# Minibinder designs for a Saccharibacteria HAD family hydrolase

The target was a HAD family hydrolase from unclassified Candidatus Saccharibacteria.

Target sequence: MKVEAIIFDCFGVLYQGSLDHLMELCPKDRRRELKDISHSFDYGFVDSREFIDQVAEILAMTADAVTEIMQRAHVKNVLLTDYIHQLRKSYKVAMLSNIGRGTMSSLFSSEELDDLFDVVVLSGDIGMAKPEVRIYEHTSMLLGVSEDRCVMIDDMLPNLSGAEAAGMSAVLYRDVADLRKELSERFGVQ

Starting minibinder: MRFNGLKINFKYYEYDEEELEELLEELKELGVDNPFVYYEDGDITVHFIYDNNIFFVYFDLDD

In silico complex, binder last:
Amino acid sequence: MKVEAIIFDCFGVLYQGSLDHLMELCPKDRRRELKDISHSFDYGFVDSREFIDQVAEILAMTADAVTEIMQRAHVKNVLLTDYIHQLRKSYKVAMLSNIGRGTMSSLFSSEELDDLFDVVVLSGDIGMAKPEVRIYEHTSMLLGVSEDRCVMIDDMLPNLSGAEAAGMSAVLYRDVADLRKELSERFGVQ
Amino acid sequence: MRFNGLKINFKYYEYDEEELEELLEELKELGVDNPFVYYEDGDITVHFIYDNNIFFVYFDLDD
């Protein structure tokens, strides 16, 4: 199999996400509400202001406190962004992220996104989300690469299953060293 | 609502193996052959799209 494109998840791969921390702070009897609003945010049914306001009400915090928690949790994976710069010499590279509207600009500048990725697909901007097959097909179309020449890199098993259902190969992300090894051994990617 | 009039639905049940199996069979009859089934935060989650509705159906495993 010949790989032409490599597709990266954001949260749990390129950045630490905040949802796990927000869930830990959430009263157990309100975790379903937090989970529901997070899915609604990822699909674009609510904007970032409404998301933060609802999370604040659920956690009994101010909106500013929620924003600070989210911002503090977002830690960039610099080893991986360095590797992506290398990969772009030989492969098309995309980001495919379940992420609510307005969040990406706080993680990457538009210049950084252009330097790292040929294509950026954000669930909240288009009303589709992983693990739905159609978001992987949409990403493949924008890349101009057939699904069977794409590899999806994600830390969530359902999202890997969705990529495989769309006809892509999938790799579970753990860290950059494991990723380099797996891409080399399975796909001949250096 | 966003693209194509999509709506999102959340359903919550206590885990029961027979009820989960009945849901999966009903989905198959409705033409939803490949729902995504996974563990998430103490729940078995069944996620699928049907008739322009996004579904998250949670089966609480308790404890």
């Amino acid at each position: 199999m010949k790989v032409e494109a490599i597709i990266f998840d954001c949260f749990g791969v390129l950045y630490q996400g905040s949802l796990d921390h927000l869930m830990e702070l959430c009263p157990k009897d309100r975790r379903r509400e937090l989970k529901d609003i997070s899915h609604s945010f990822d699909y674009g049914f609510v904007d970032s202001r409404e998301f933060i306001d609802q999370v604040a009400e659920i956690l009994a915090m101010t909106a500013d406190a929620v924003t600070e928690i989210m911002q503090r949790a977002h830690v960039k994976n610099v080893l991986l962004t360095d590797y992506i710069h290398q990969l772009r010499k030989s492969y098309k590279v995309a980001m495919l992220s379940n992420i609510g509207r307005g969040t990406m600009s706080s993680l990457f500048s538009s210049e950084e996104l252009d330097d790292l990725f040929d294509v950026v697909v954000l669930s909240g901007d288009i009303g589709m989300a992983k693990p739905e097959v159609r978001i992987y097909e949409h990403t493949s179309m924008l890349l101009g690469v057939s699904e069977d020449r794409c590899v999806m890199i994600d830390d969530m098993l359902p999202n890997l299953s969705g990529a495989e259902a769309a006809g892509m190969s999938a790799v579970l992300y753990r860290d950059v060293a494991d990723l380099r090894k797996e891409l080399s051994e399975r796909f001949g990617v250096q | 609502m966003r693209f194509n009039g999509l709506k999102i639905n959340f359903k919550y049940y206590e885990y029961d193996e027979e009820e989960l199996e009945e849901l999966l069979e009903e989905l198959k009859e409705l033409g939803v052959d490949n729902p995504f089934v996974y563990y998430e935060d103490g729940d078995i989650t069944v996620h699928f799209i049907y008739d322009n509705n996004i579904f998250f159906v949670y089966f609480d495993l308790d404890d």

Every structure and binding outcome described here was computed, not measured.

## 1. Positions 6 and 56

Changing binder leucine 6 to lysine and phenylalanine 56 to leucine was predicted to be neutral. Lys6, on strand 2, still lay against target Phe45. On strand 5, the smaller Leu56 kept target His39 but lost Tyr43, which binder Ile8 now touched. The starting sequence remained the working design.

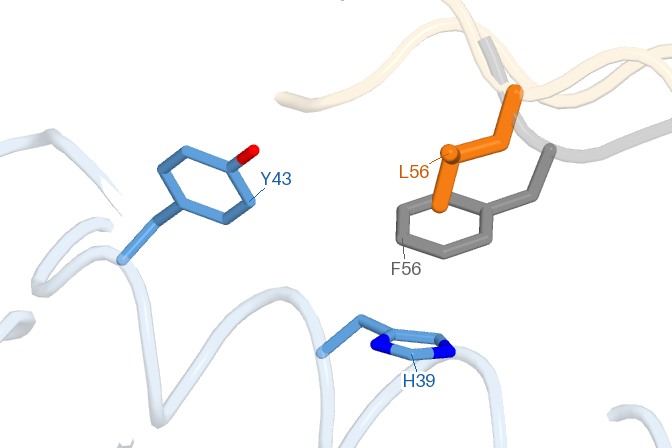
Phenylalanine 56 to leucine beside target His39 and Tyr43, with the old side chain gray, the new one orange and target residues blue. The close-ups each come from a single predicted structure, whose polar contacts are dashed; the text counts only contacts that most of the models share.

## 2. Positions 10, 43 and 54

Substituting phenylalanine 10 to methionine, aspartate 43 to asparagine and isoleucine 54 to lysine was predicted to weaken binding greatly. No reliable pose emerged. Phe10 had rested on target Asp36 and His39, Asp43 had paired with target Lys35, and Ile54 had covered target Tyr43 and Phe45. Losing a ring, neutralizing a salt bridge or placing charge against aromatics could each have contributed. All were discarded.

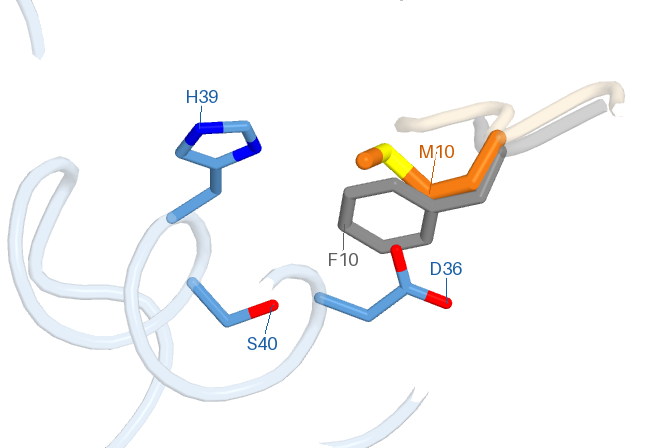
Phenylalanine 10 to methionine, with target Asp36, His39 and Ser40.

## 3. Positions 6, 8 and 10

Changing leucine 6 to tryptophan, isoleucine 8 to methionine and phenylalanine 10 to leucine was predicted to be deleterious. Trp6 left target Phe45 for Arg134, Met8 traded target His39 for Tyr43, and Leu10 retained only target Asp36. Strand 2 thus lost its hold on His39, a possible cause, and the set was dropped.

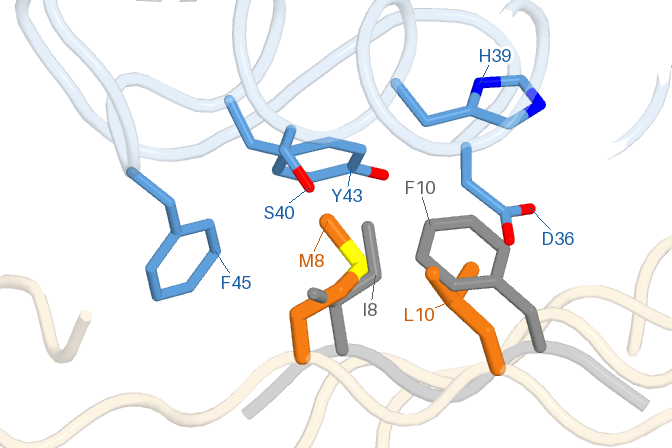
Isoleucine 8 to methionine and phenylalanine 10 to leucine, with target Asp36, His39, Ser40, Tyr43 and Phe45.

## 4. Positions 2, 47 and 60

Substituting arginine 2 to tyrosine, histidine 47 to arginine and aspartate 60 to glutamate was predicted to leave binding about the same. Tyr2 removed a like-charge pairing with target Arg101. Arg47, on strand 4, preserved the hydrogen bond to target Tyr43 and also reached Pro131 and the Lys130 backbone. Glu60 maintained the salt bridge to target Arg32. The added contacts brought no net gain, and the working design stood.

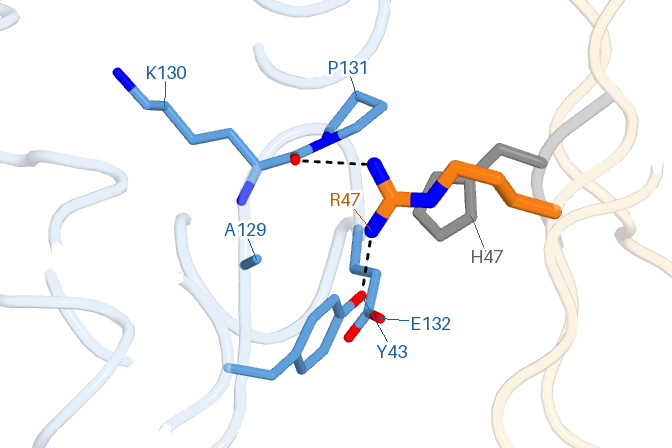
Histidine 47 to arginine, with target Tyr43, Ala129, Lys130, Pro131 and Glu132.

## 5. Positions 8 and 56

Changing isoleucine 8 to tyrosine and phenylalanine 56 to leucine was predicted to weaken binding. The complex could not be modelled with confidence, and neither substitution was kept. Since Leu56 had been tolerated in design 1, suspicion fell on Tyr8, whose ring may have been too bulky for the space between target His39 and Phe45.

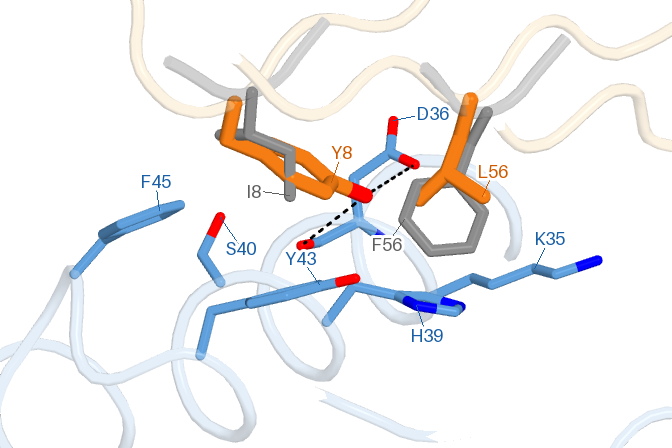
Isoleucine 8 to tyrosine and phenylalanine 56 to leucine, with target Lys35, Asp36, His39, Ser40, Tyr43 and Phe45.

## 6. Positions 10 and 12

Substituting phenylalanine 10 to isoleucine and tyrosine 12 to arginine was predicted to be deleterious. The pose was again uncertain. Tyr12 had leaned on target Arg32 and hydrogen-bonded to Asp36. Arginine removed that ring and may have been repelled by target Arg32 and Lys35, although its effect could not be separated from that of Ile10. The pair was set aside.

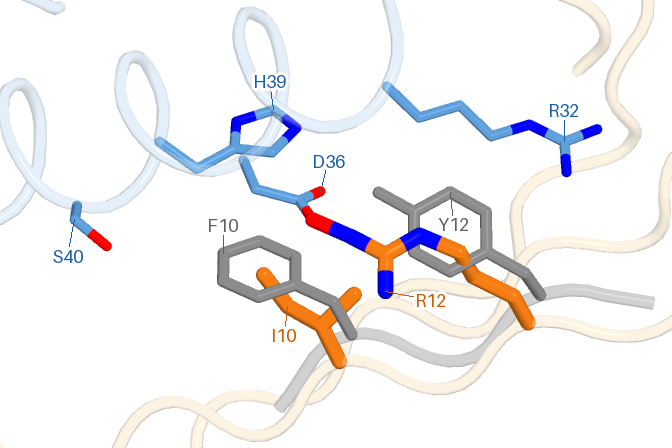
Tyrosine 12 to arginine and phenylalanine 10 to isoleucine, with target Arg32, Asp36, His39 and Ser40.

## 7. Positions 2, 6 and 10

Changing arginine 2 to tyrosine, leucine 6 to glycine and phenylalanine 10 to isoleucine was predicted to weaken binding. Tyr2 only grazed target Ile126 and Gly127, Gly6 had no side chain to cover target Phe45, and Ile10 touched target Asp36 but missed His39. Thinner packing, or a strand loosened by glycine, might have been responsible. The starting sequence was retained.

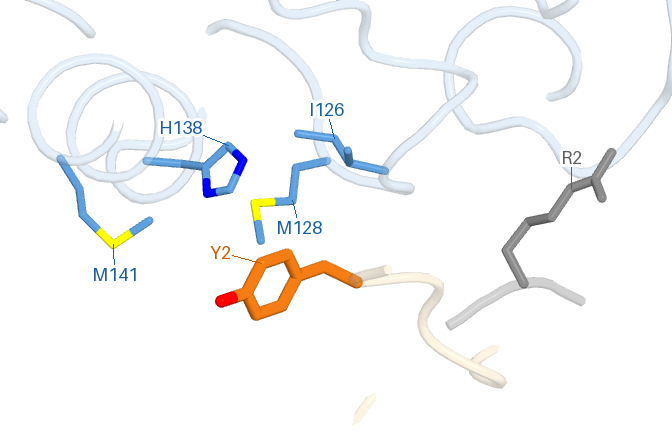
Arginine 2 to tyrosine, with the old binder laid onto the new pose and target Ile126, Met128, His138 and Met141 drawn.

## 8. Positions 3 and 58

Substituting phenylalanine 3 to valine and tyrosine 58 to methionine was predicted to strengthen binding. On strand 1, Phe3 had only brushed target Ile126, whereas Val3 settled onto target Phe45, joined by binder Met1. Binder Asn4 gained a hydrogen bond to the target's Ile126 backbone. Met58 gave up the tyrosine's hydrogen bond to target His39 and most of its contact with Lys35. A better-seated N-terminus may have outweighed those losses, but neither substitution was tested alone. This became the working design.

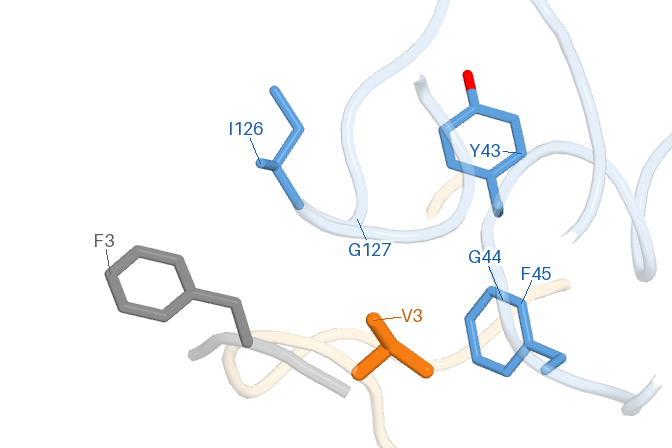
Phenylalanine 3 to valine, with target Tyr43, Gly44, Phe45, Ile126 and Gly127.

## 9. Position 12

Changing tyrosine 12 to tryptophan was predicted to be beneficial. Trp12 kept the contact with target Arg32 and the hydrogen bond to Asp36, and extended onto Lys35. The broader indole probably suited these long, positively charged side chains while still offering a hydrogen-bond donor. Binder Glu14 also formed a salt bridge with Arg32, although binder Asp41 came close to the like-charged target Asp20. Trp12 was carried forward.

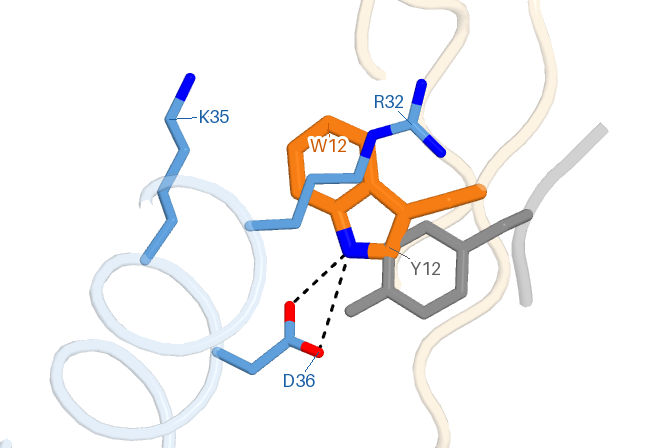
Tyrosine 12 to tryptophan, with target Arg32, Lys35 and Asp36.

## 10. Positions 1, 8 and 41

Substituting methionine 1 to glutamine, isoleucine 8 to leucine and aspartate 41 to tyrosine was predicted to be neutral. Gln1 stayed on target Phe45 and hydrogen-bonded to its backbone, while Leu8 added target Ser40. In a binder loop, Tyr41 replaced the charge conflict with a hydrogen bond to target Asp20 and also lay against Leu19, Met23 and Lys35. These favorable-looking contacts did not explain the flat result, and none of the substitutions was adopted.

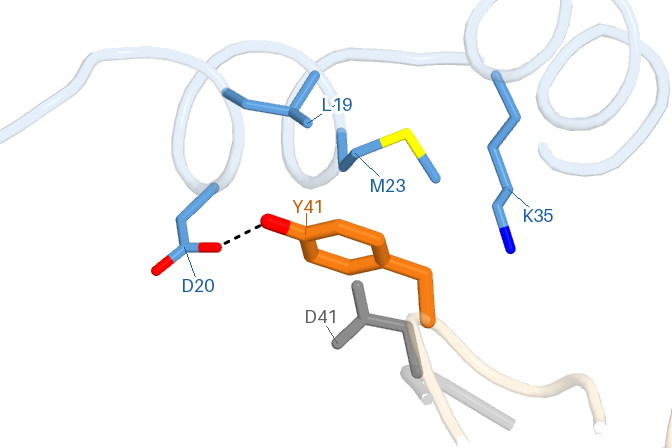
Aspartate 41 to tyrosine, with target Leu19, Asp20, Met23 and Lys35.

## 11. Positions 1, 2 and 6

Changing methionine 1 to glutamine, arginine 2 to threonine and leucine 6 to tyrosine was predicted to strengthen binding. Gln1 again bonded to the backbone of target Phe45, which Thr2, like the arginine it replaced, scarcely touched. Tyr6 turned a glancing contact with target Arg134 into firm packing, as suits a ring beside arginine. However, Trp6 had reached Arg134 in design 3 and Gln1 had appeared in design 10, both without overall benefit, so credit stayed with the combination. All three entered the working design.

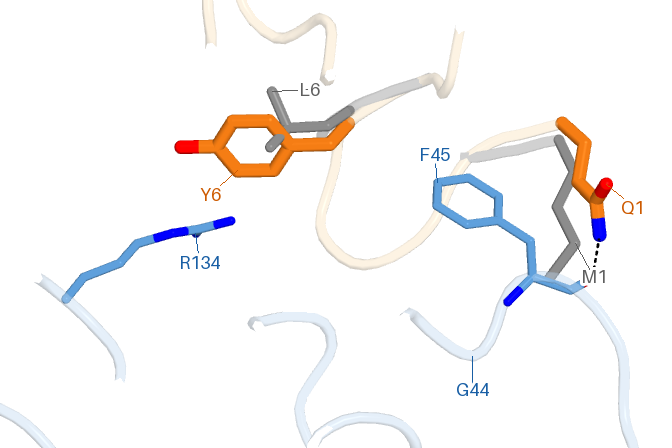
Methionine 1 to glutamine and leucine 6 to tyrosine, with target Gly44, Phe45 and Arg134.

## 12. Position 8

On its own, isoleucine 8 to leucine was predicted to make little difference to binding. Leu8 held target Phe45 and exchanged Tyr43 for Ser40. Binder Ile49 gained target Arg134, while binder His47 and Ile54 lost packing against Tyr43 and Phe45, respectively. The trade appeared even, and Ile8 stayed.

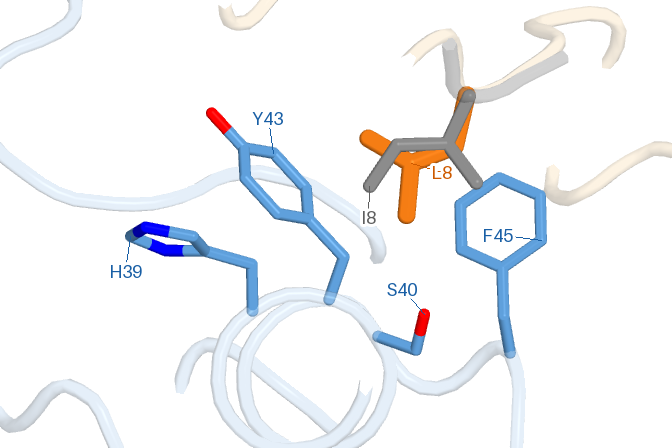
Isoleucine 8 to leucine, with target His39, Ser40, Tyr43 and Phe45.

## 13. Position 13

Substituting tyrosine 13 to glutamine was predicted to be neutral. Tyr13 had only skimmed target Arg32, and Gln13 made no lasting contact, consistent with a side chain pointing away from the interface. The working design was unchanged.

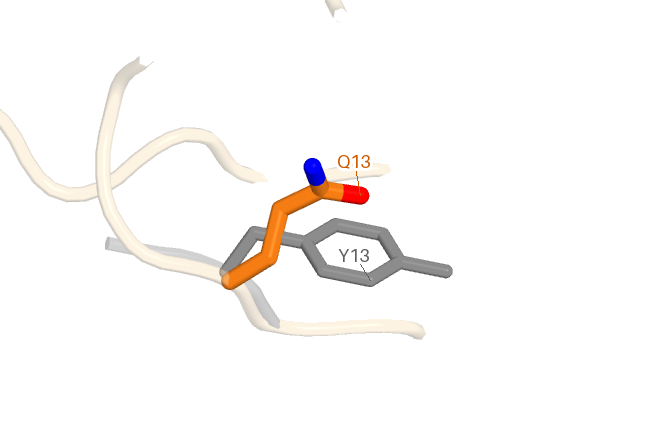
Tyrosine 13 to glutamine, with no target residue close enough to draw.

## 14. Positions 8 and 10

Changing isoleucine 8 to leucine and phenylalanine 10 to isoleucine left predicted binding much as it was. Leu8 repeated its shift from target Tyr43 to Ser40. Unlike in design 7, Ile10 retained both target Asp36 and His39, suggesting that a ring was dispensable here in this background. Neither substitution was kept.

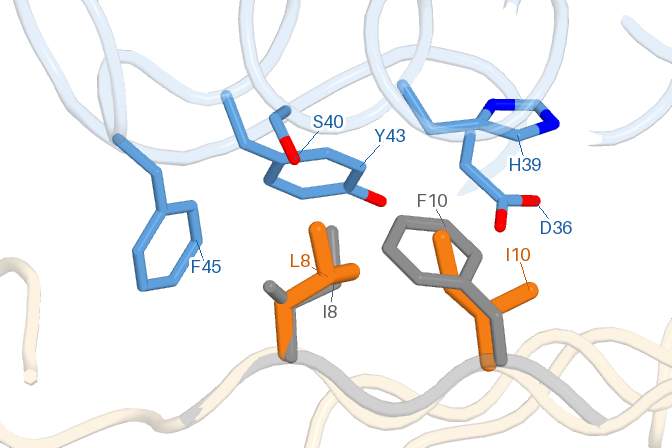
Isoleucine 8 to leucine and phenylalanine 10 to isoleucine, with target Asp36, His39, Ser40, Tyr43 and Phe45.

## 15. Position 11

Substituting lysine 11 to isoleucine was predicted to be neutral. Neither side chain engaged the target consistently, probably because this position lay on the far face of strand 2. Lys11 remained.

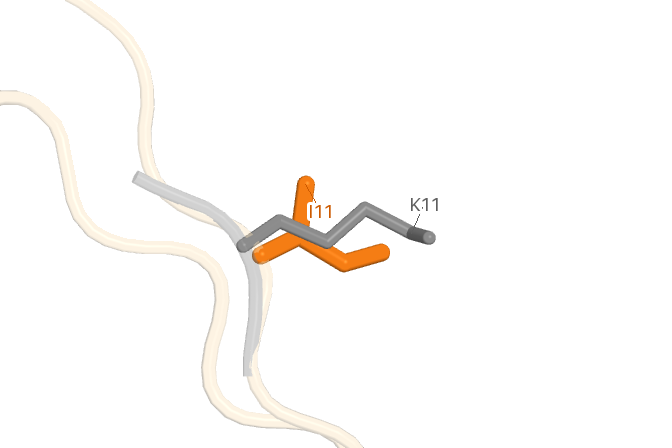
Lysine 11 to isoleucine, with no target residue near enough to show.

## What the predictions favored

Design 11 was the best overall, combining Gln1, Thr2, Val3, Tyr6, Trp12 and Met58. It had a confidently modelled interface and was predicted to bind far better than the start.

Final sequence: QTVNGYKINFKWYEYDEEELEELLEELKELGVDNPFVYYEDGDITVHFIYDNNIFFVMFDLDD

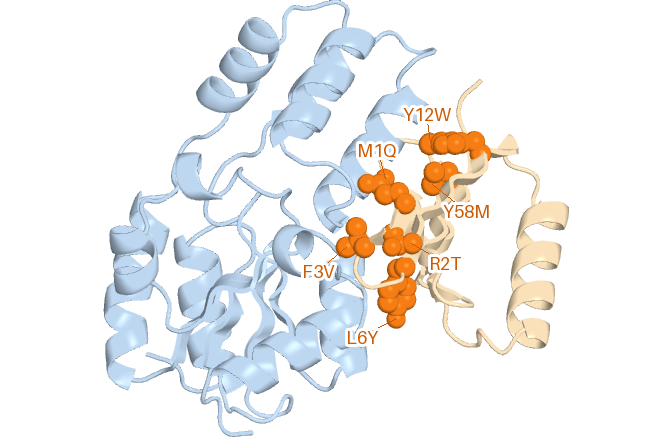
The final complex, with the target pale blue, the binder pale orange and side chains differing from the start as orange spheres.

The predictions favored a sheet presenting hydrophobic side chains to target His39, Tyr43 and Phe45: valine at binder position 3, isoleucine or leucine at 8, phenylalanine or, in the improved background, isoleucine at 10, and Ile54 and Phe56. The clearest single preference was tryptophan at 12, against target Arg32, Lys35 and Asp36, with acidic binder residues at 14, 43 and 60 pairing with the positive charges.

At the edges, binder Gln1 and Asn4 bonded to target backbone, Tyr6 covered target Arg134, and His47 bonded to target Tyr43. Binder Phe36, Tyr38 and Ile49 met the target surface around Pro131, Glu132 and Pro158, but were never varied.

Substitutions at binder positions 11 and 13 offered no predicted gain. Those to avoid, with the caveat that each was seen only in combination, included glycine or tryptophan at 6, tyrosine or methionine at 8, methionine or leucine at 10, arginine at 12, asparagine at 43 and lysine at 54.